# Redesigning a small binder against an anti-sigma factor antagonist

The target is an anti-sigma factor antagonist from an Acidobacteriota bacterium, possibly one domain of a longer protein. Proteins of this family help control transcription by binding anti-sigma factors. The binder is a 79-residue minibinder.

Target sequence: MSLSIEIRQIEVVVVLELAGRLSVLEPEVKQIARRLIERGARFFIINLANVSYLDNFGLGQLCWIYTVVRNRGGDMKLLKPTPRIKQLLNITKLDTVFESCDREADAIASMPVVRTSVSV

Starting binder sequence: NNKYLEKKENETEEEKRERLTKFAIDVAIELKDALPKLADKIKDFLKDGDEKSMKEVLIAIFIVQFLAGELLMVLKELA

Predicted structure:
Amino acid sequence: MSLSIEIRQIEVVVVLELAGRLSVLEPEVKQIARRLIERGARFFIINLANVSYLDNFGLGQLCWIYTVVRNRGGDMKLLKPTPRIKQLLNITKLDTVFESCDREADAIASMPVVRTSVSV
Amino acid sequence: NNKYLEKKENETEEEKRERLTKFAIDVAIELKDALPKLADKIKDFLKDGDEKSMKEVLIAIFIVQFLAGELLMVLKELA
Repeated sequence: MSLSIEIRQIEVVVVLELAGRLSVLEPEVKQIARRLIERGARFFIINLANVSYLDNFGLGQLCWIYTVVRNRGGDMKLLKPTPRIKQLLNITKLDTVFESCDREADAIASMPVVRTSVSV
Repeated sequence: NNKYLEKKENETEEEKRERLTKFAIDVAIELKDALPKLADKIKDFLKDGDEKSMKEVLIAIFIVQFLAGELLMVLKELA
């Protein structure tokens, strides 16, 4: 099984639920992210909980999305990377680039949306 | 197995070929744009030599690697 992607929207945050393989043969994440960014999306959470395979090409796809959204004032976070994926991020030093969260609520709360808006 | 490279429902072989040709051209343009950015990040690292500039080189290398792989994949499908 290659890759399946489910898209959820929580206010301004897009959550991409990935399941399966994320590599060069699975460029759909880039294409979906591109279309969403063209429609104004800027804040992404990439859920990795069900990603069974991730390699350097899959990491490159994540780097592409990260750069594009950051250049447009947005951000990208990883959600629930497996122990194997955490090891890959550490070996490649991409754990210094990507922020990873274990809980979706934490990932959403940590997005750099303006928090100086008065809630009084 | 790749949904993007598979023929879509009600798509002719010629329509698929046209779609993939546009995809290949778009990726080639992205790759063309990514290479001078990688070169600039390398120049910054050779000048500054700090962790931030090395991190930027790392990101750019992974992007170039992915785009090149993406282009090769679609060109193989078009062949």

The binding site combines helices and loops of the target. Its greasy parts include V24, L25, P27, F57, L59, C63, W64, L94 and V97, and beside them sit two positive charges, K30 and R34. The binder meets this surface with an N-terminal loop and two helices. In the starting model, helix 2 supplies most of the contacts, while E30 on helix 1 forms salt bridges with the target's K30 and R34.

Every structure and every verdict on binding here is computed; none has been measured. Each mutant is compared with the template, the best design so far. A mutant predicted to beat the template replaces it; otherwise the template stays.

## I59F

The first mutation is on helix 2, where the binder's I59 rests against the target's V97. Phenylalanine is larger and aromatic.

Under I59F, the interface with the target is predicted to become weaker. F59 actually touches more of the target: C63, Y66, L94, V97 and F98. Elsewhere, though, E30 loses its hydrogen bond to W64, K55 its contact with V97 and L58 its contact with K93. The larger ring probably disturbs its neighbors, so added contact at one position need not help the whole.

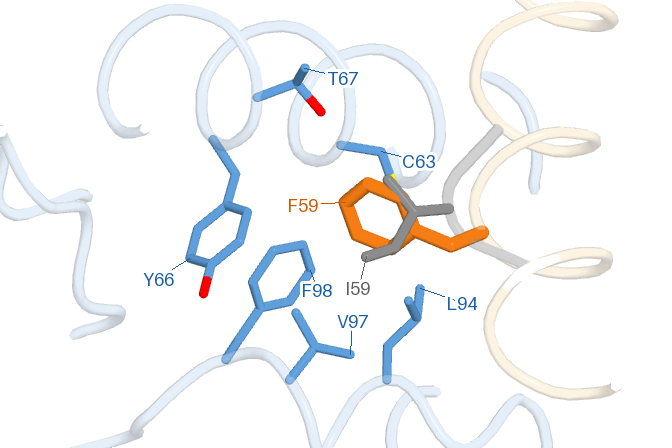
Close-up of I59F, with the old side chain in gray, the new one in orange and the target's C63, Y66, T67, L94, V97 and F98 in blue. Here and below, any dashes link polar atoms that lie close in one sampled model; the text goes by what most predictions agree on, which may be fewer bonds.

## F66K

Further along helix 2, the binder's F66 lies against the target's K30, G60 and Q61. This mutation trades the aromatic ring for a flexible, positively charged chain.

The effect of F66K is predicted to be unfavorable for binding. K66 still touches G60 and Q61 but now sits near the target's K30, and the binder's E70 loses its salt bridge with that same lysine. Repulsion between like charges is a likely contributor.

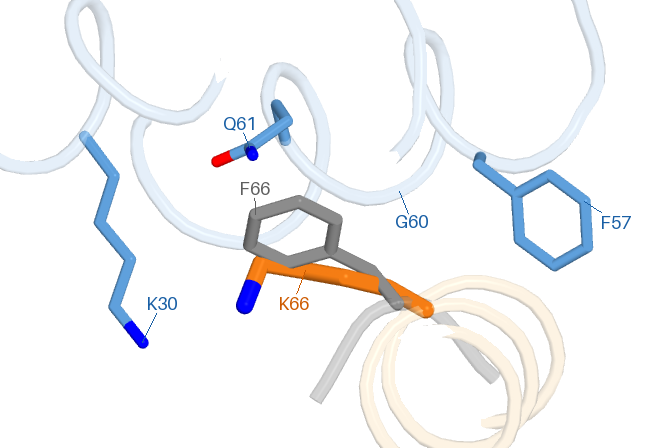
Close-up of F66K beside the target's K30, F57, G60 and Q61.

## K3N

K3 is in the binder's N-terminal loop, where its backbone hydrogen-bonds to the target's E28. The mutation replaces a long charged side chain with a short polar one.

Set against the template, K3N is predicted to outperform it, and it becomes the new template. The contacts do not explain why. N3 has no lasting contact with the target, and the E28 hydrogen bond is gone. On helix 2, I59 gains Y66, and M73 exchanges P27 for V24, but the same shifts appear in the weaker F66K mutant.

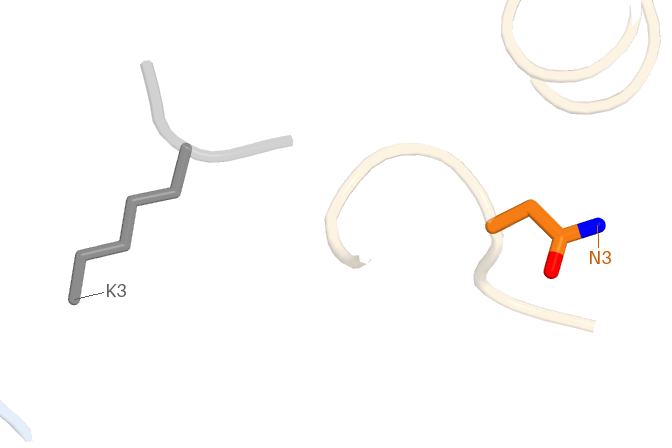
Close-up of K3N, with the old binder laid onto the new pose and no target residue close enough to be drawn.

## L58I

On helix 2, the binder's L58 touches the target's K93 and L94. Isoleucine has the same atoms in a different branching pattern.

Under L58I, the interface with the target is predicted to become neither stronger nor weaker, so the template stays. I58 touches the same two residues. The similar size and greasiness of the two side chains probably account for the tie.

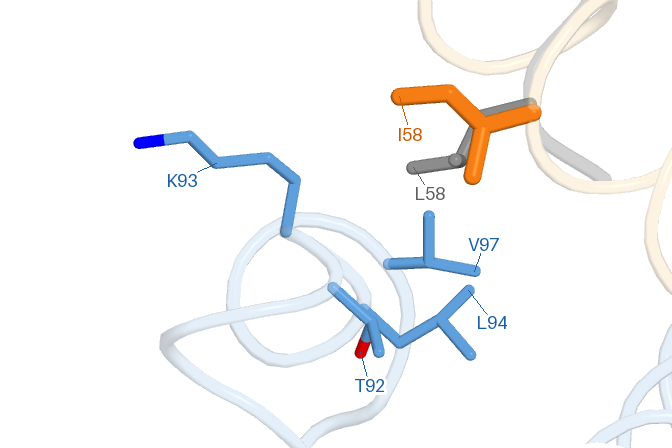
Close-up of L58I beside the target's T92, K93, L94 and V97.

## L5F/I59L/F62M

This mutant changes three greasy residues. In the template, L5 in the loop has no steady contact. On helix 2, I59 touches the target's C63, Y66 and V97, and F62 fills a pocket lined by N56, L59, C63, T92 and L94.

The combined effect is predicted to be neutral for binding, and the template is kept. F5 only grazes P27 and E28, L59 keeps all the contacts of I59, and M62 loses only T92. Greasy side chains replace greasy ones throughout, which may be why little changes, although opposing effects could also cancel.

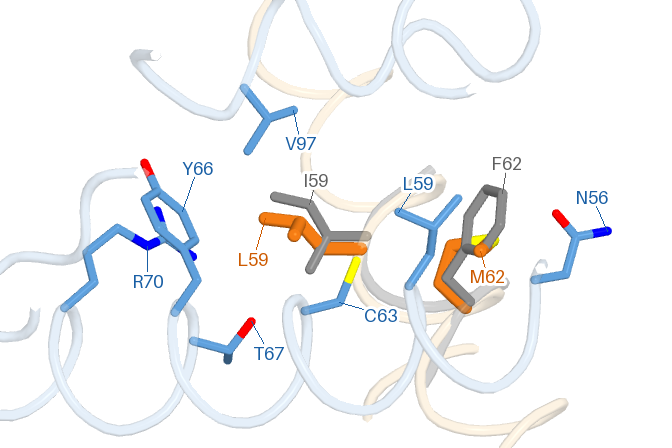
Close-up of I59L and F62M beside the target's N56, L59, C63, Y66, T67, R70 and V97.

## E6D/L67D/E70F

Here the loop residue E6, which has no steady contact, becomes aspartate. On helix 2, L67 barely reaches the target's K30, while E70 forms a salt bridge with it. The mutations put an acid at 67 and an aromatic ring at 70.

Set against the template, E6D/L67D/E70F is predicted to outperform it, and all three mutations are carried forward with K3N. D67 now forms the salt bridge with the target's K30, and F70 rests against V24 and P27. In the loop, N2 gains M1, N3 gains L25 and Y4 gains E28. A plausible reading is that moving the acid keeps the charge pairing while opening position 70 to greasy contact, but this mutant cannot divide the credit.

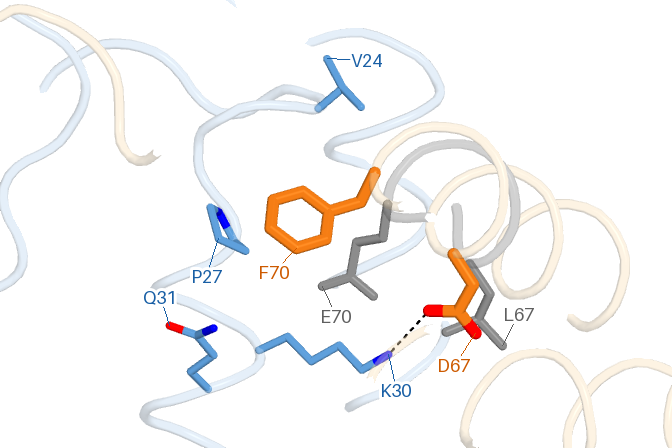
Close-up of L67D and E70F beside the target's V24, P27, K30 and Q31.

## N2Y/F62I/Q65R

In the new template, the binder's N2 touches the target's M1 and makes a backbone hydrogen bond to S2. F62 fills its pocket, and Q65 lies against F57. The mutations bring a large ring to the loop, a smaller greasy side chain to 62 and a positive charge to 65.

Under N2Y/F62I/Q65R, the interface with the target is predicted to become much weaker. The model does not settle on a trustworthy pose, so there are no new contacts to interpret and no way to single out one mutation.

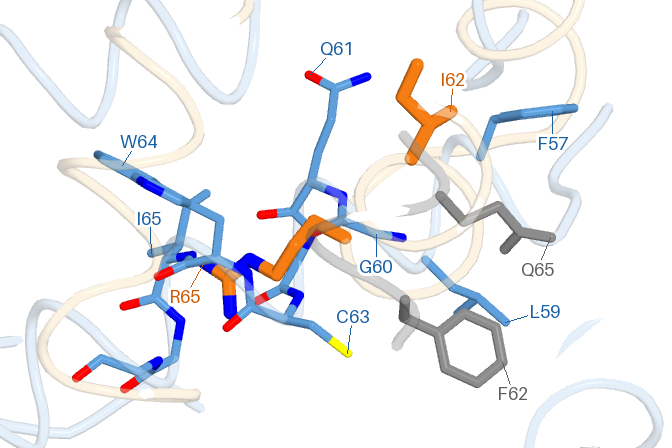
Close-up of F62I and Q65R laid onto the earlier design's pose, beside target residues including F57, L59, G60, Q61, C63 and W64.

## D67Q

This single mutation tests the aspartate on helix 2 that pairs with the target's K30. Glutamine is polar but uncharged.

The effect of D67Q is predicted to be strongly unfavorable for binding. The salt bridge disappears, and Q67 only brushes the target's W64. The loop loosens too: N2 loses M1, N3 loses L25 and Y4 loses P27. Loss of the negative charge opposite K30 is the likely cause.

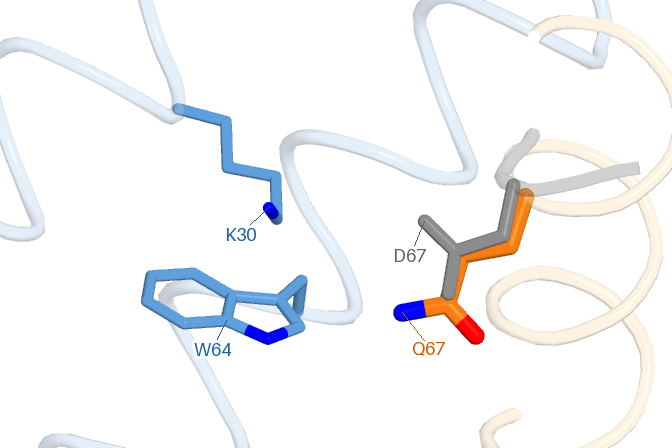
Close-up of D67Q beside the target's K30 and W64.

## F70Y

The binder's F70 rests against the target's V24 and P27. Tyrosine keeps the ring and adds a hydroxyl group.

Set against the template, F70Y is predicted to underperform it. Y70 keeps P27 but loses V24, and the loop gives up the same three contacts as in D67Q. The added polar group probably suits this greasy patch poorly.

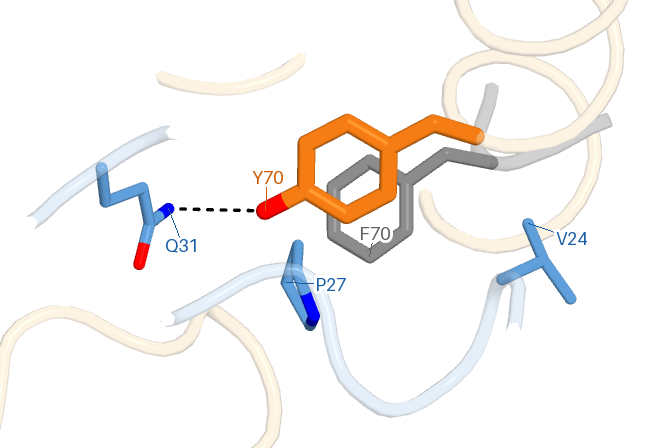
Close-up of F70Y beside the target's V24, P27 and Q31.

## I63W

The binder's I63, on helix 2, touches the target's C63 and W64. Tryptophan is far bulkier.

Under I63W, the interface with the target is predicted to become much weaker. W63 keeps W64 but loses C63. E30 gains a hydrogen bond to W64, while the loop loses N3's contact with L25 and Y4's hydrogen bond to Q31. The site probably has too little room for so large a side chain.

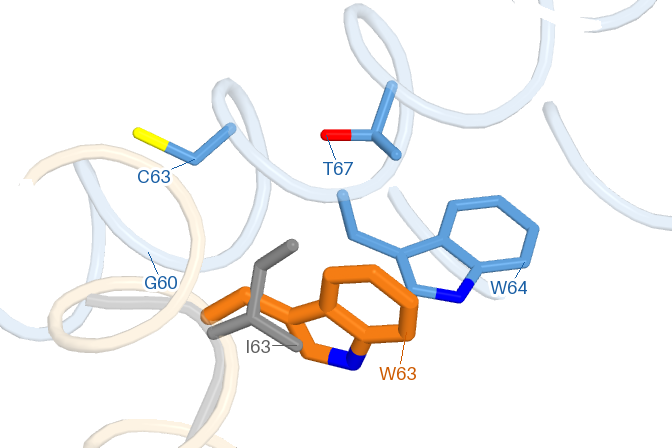
Close-up of I63W beside the target's G60, C63, W64 and T67.

## L58I/Q65M/F66D

Three helix 2 residues change here. L58 touches the target's K93 and L94, Q65 touches F57, and F66 spreads over V24, P27, K30, F57, G60 and Q61. The last mutation swaps that ring for a short acid.

The combined effect is predicted to be strongly unfavorable for binding. D66 gains a salt bridge with the target's K30 but otherwise keeps only G60. M65 adds N56, and I58 loses K93. L58I was neutral alone in an earlier template, so suspicion falls on the other two. One new charge pair may not repay the loss of broad aromatic contact.

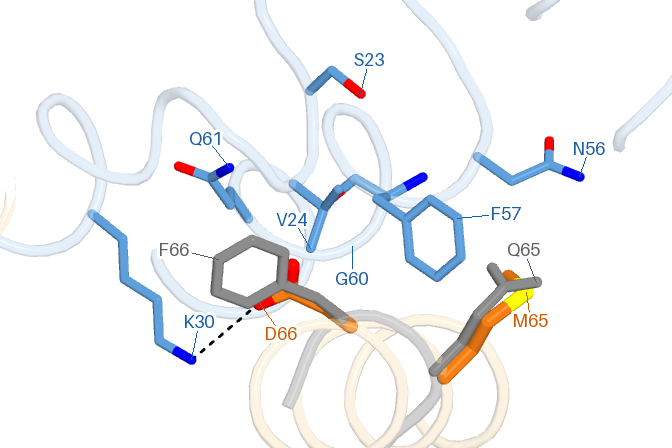
Close-up of Q65M and F66D beside the target's S23, V24, K30, N56, F57, G60 and Q61.

## N3D/Y4K/L5V

These mutations cover consecutive loop residues. The binder's N3 and L5 both touch the target's L25, while Y4 touches P27 and E28 and hydrogen-bonds to Q31.

Set against the template, N3D/Y4K/L5V is predicted to underperform it. None of the three new residues holds a steady contact, and neighboring N2 loses M1. Replacing tyrosine's ring with a charged chain may contribute, but the three effects cannot be separated.

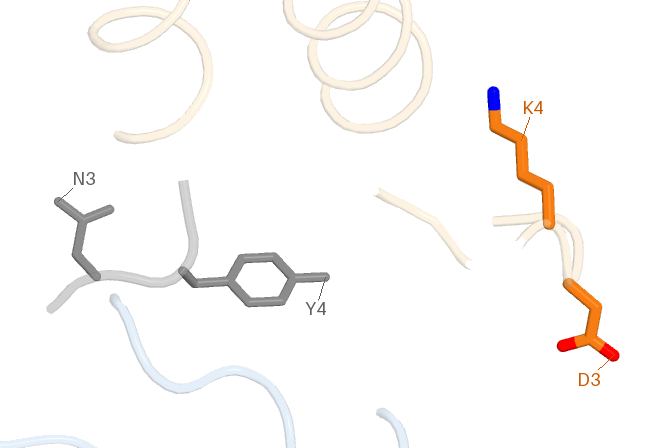
Close-up of N3D and Y4K, with the old binder laid onto the new pose and no target residue close enough to be drawn.

## E30K/G69F/F70L

On helix 1, the binder's E30 bridges the target's K30 and R34. On helix 2, G69 barely meets V24 and F57, and F70 covers V24 and P27. The mutations reverse a charge, add a ring and remove one.

Under E30K/G69F/F70L, the interface with the target is predicted to become much weaker. The binder's new lysine sits near the target's R34, F69 gains firmer contact with V24 and F57, and L70 loses P27. Like-charge repulsion is a reasonable suspect, though not an isolated one.

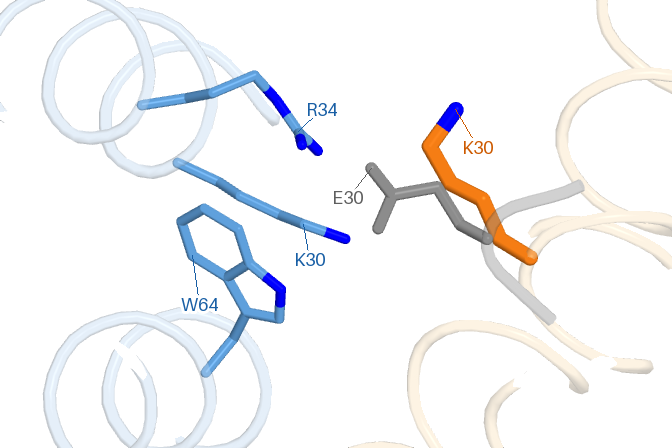
Close-up of E30K beside the target's K30, R34 and W64.

## N2S/N3S/G69N

Two loop asparagines become smaller serines, and helix 2's G69 gains a polar side chain. In the template, N2 meets the target's M1 and S2, N3 meets L25, and G69 grazes V24 and F57.

The combined effect is predicted to be strongly unfavorable for binding. Neither serine keeps a steady contact, Y4 loses its hydrogen bond to Q31, and L5 loses L25. N69 does rest against F57. The shorter serines may offer the target too little surface, but G69N could also be to blame.

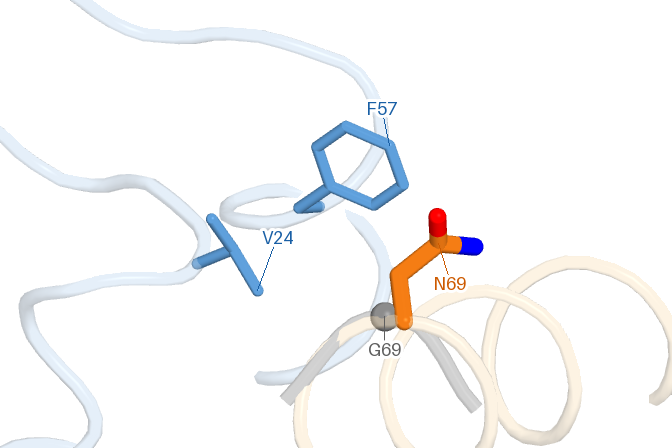
Close-up of G69N beside the target's V24 and F57.

## Q65E/G69S/F70L

All three mutations are on helix 2: Q65 touches the target's F57, G69 grazes V24 and F57, and F70 covers V24 and P27.

Set against the template, Q65E/G69S/F70L is predicted to underperform it. E65 and S69 both touch F57, but L70 keeps only V24. The loop also loses N2's contact with M1, N3's with L25 and Y4's hydrogen bond to Q31. Leucine's smaller greasy surface may be part of the reason.

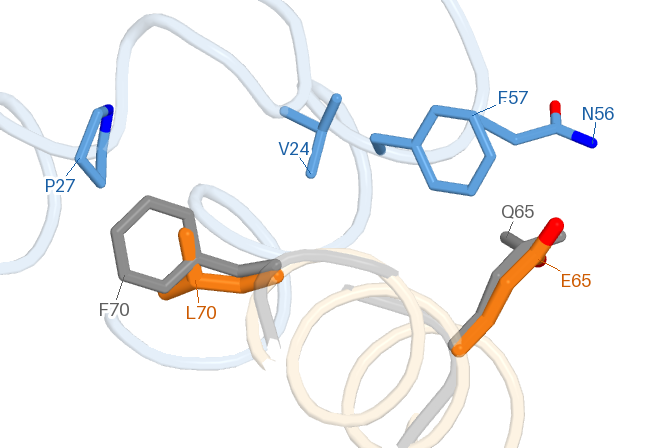
Close-up of Q65E and F70L beside the target's V24, P27, N56 and F57.

## F66Q

This mutation changes the broad aromatic contact of F66 on its own, putting an uncharged polar side chain in its place.

Under F66Q, the interface with the target is predicted to become weaker. Q66 hydrogen-bonds to the target's K30 and touches G60, but V24, P27, F57 and Q61 are lost. Some neighbors gain contacts, including E30 with W64, while the loop loses several. The lost aromatic surface probably outweighs the new hydrogen bond.

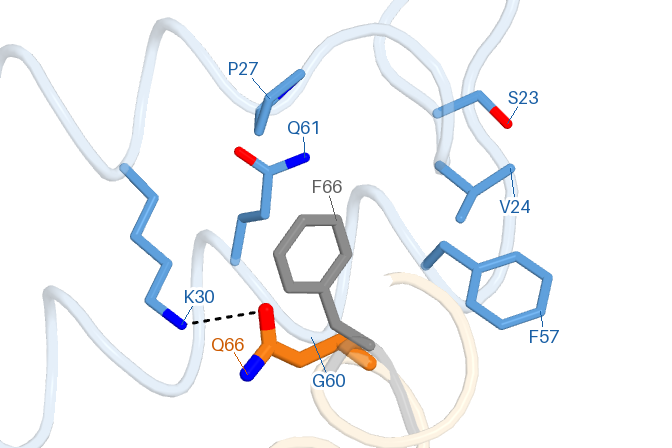
Close-up of F66Q beside the target's S23, V24, P27, K30, F57, G60 and Q61.

## Y4F/E30Q/I59T

Y4 in the loop touches the target's P27 and E28 and hydrogen-bonds to Q31. E30 pairs with K30 and R34, and I59 touches C63, Y66 and V97. The mutations remove a hydroxyl group, a charge and some greasy bulk.

The combined effect is predicted to be neutral for binding, so the template stays. F4 keeps only P27, and T59 loses Y66. Q30 hydrogen-bonds to the target's K30 and still touches R34, which also gains a salt bridge with the binder's D26. That new pairing may offset the lost charge.

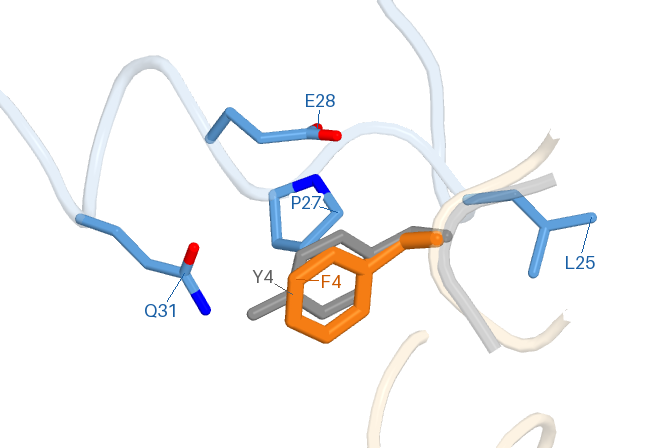
Close-up of Y4F beside the target's L25, P27, E28 and Q31.

## E30R/F62V/F66N

This mutant reverses the charge of E30, shrinks F62 in its pocket and replaces the ring of F66 with a short polar side chain.

Set against the template, E30R/F62V/F66N is predicted to fall far behind it. No reliable pose emerges, so the contacts cannot show which mutation matters most.

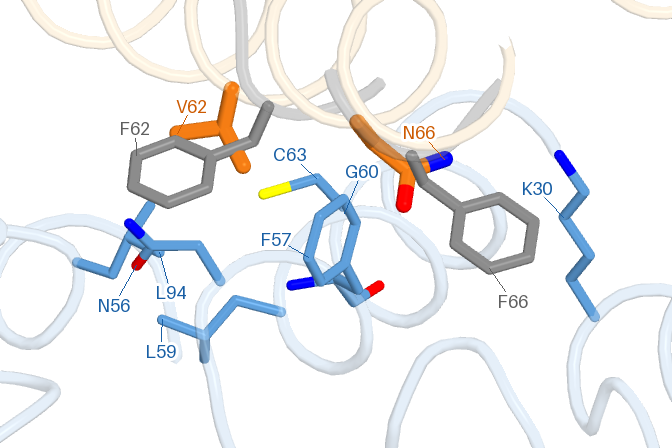
Close-up of F62V and F66N beside the target's K30, N56, F57, L59, G60, C63 and L94.

## The final design

The best design overall carries K3N, E6D, L67D and E70F. It is predicted to bind far better than the starting design, through a confidently modeled interface.

Final binder sequence: NNNYLDKKENETEEEKRERLTKFAIDVAIELKDALPKLADKIKDFLKDGDEKSMKEVLIAIFIVQFDAGFLLMVLKELA

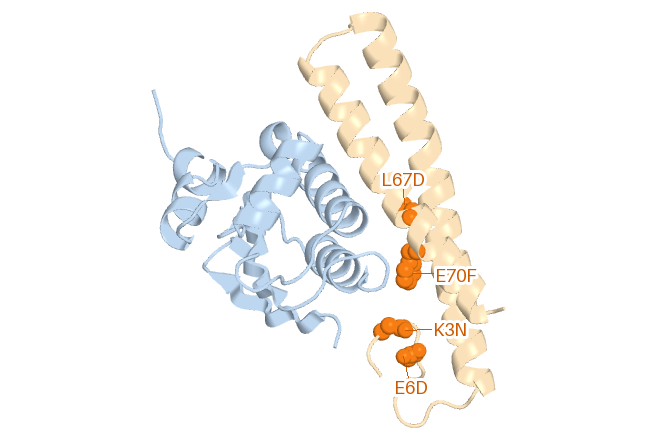
The whole final complex, with the target in pale blue, the binder in pale orange and the side chains changed from the start as orange spheres.

## What this target wants from a binder

The predictions favor an acid at 67, facing the target's K30: removing that charge alone is costly. They also favor phenylalanine at 66. Lysine and glutamine both do worse there alone, and aspartate and asparagine appear only in failing combinations. A polar bond to K30 does not seem to replace the ring.

At 70, phenylalanine suits V24 and P27. Tyrosine is worse alone, and leucine appears only in weaker combinations. Moderate side chains fit best at 59 and 63, where phenylalanine and tryptophan, respectively, are predicted to hurt. Leucine and isoleucine look interchangeable at 58. At 62, methionine is tolerated within a neutral combination, while isoleucine and valine occur only in failing ones.

An acid at 30 suits K30 and R34, although glutamine passes in one combination. Positive charge facing these residues is best avoided, most clearly at 66. The N-terminal loop favors asparagine at 3 over the original lysine, for reasons the contacts leave open. Its other contacts seem worth keeping, but the evidence there comes only from combined mutations.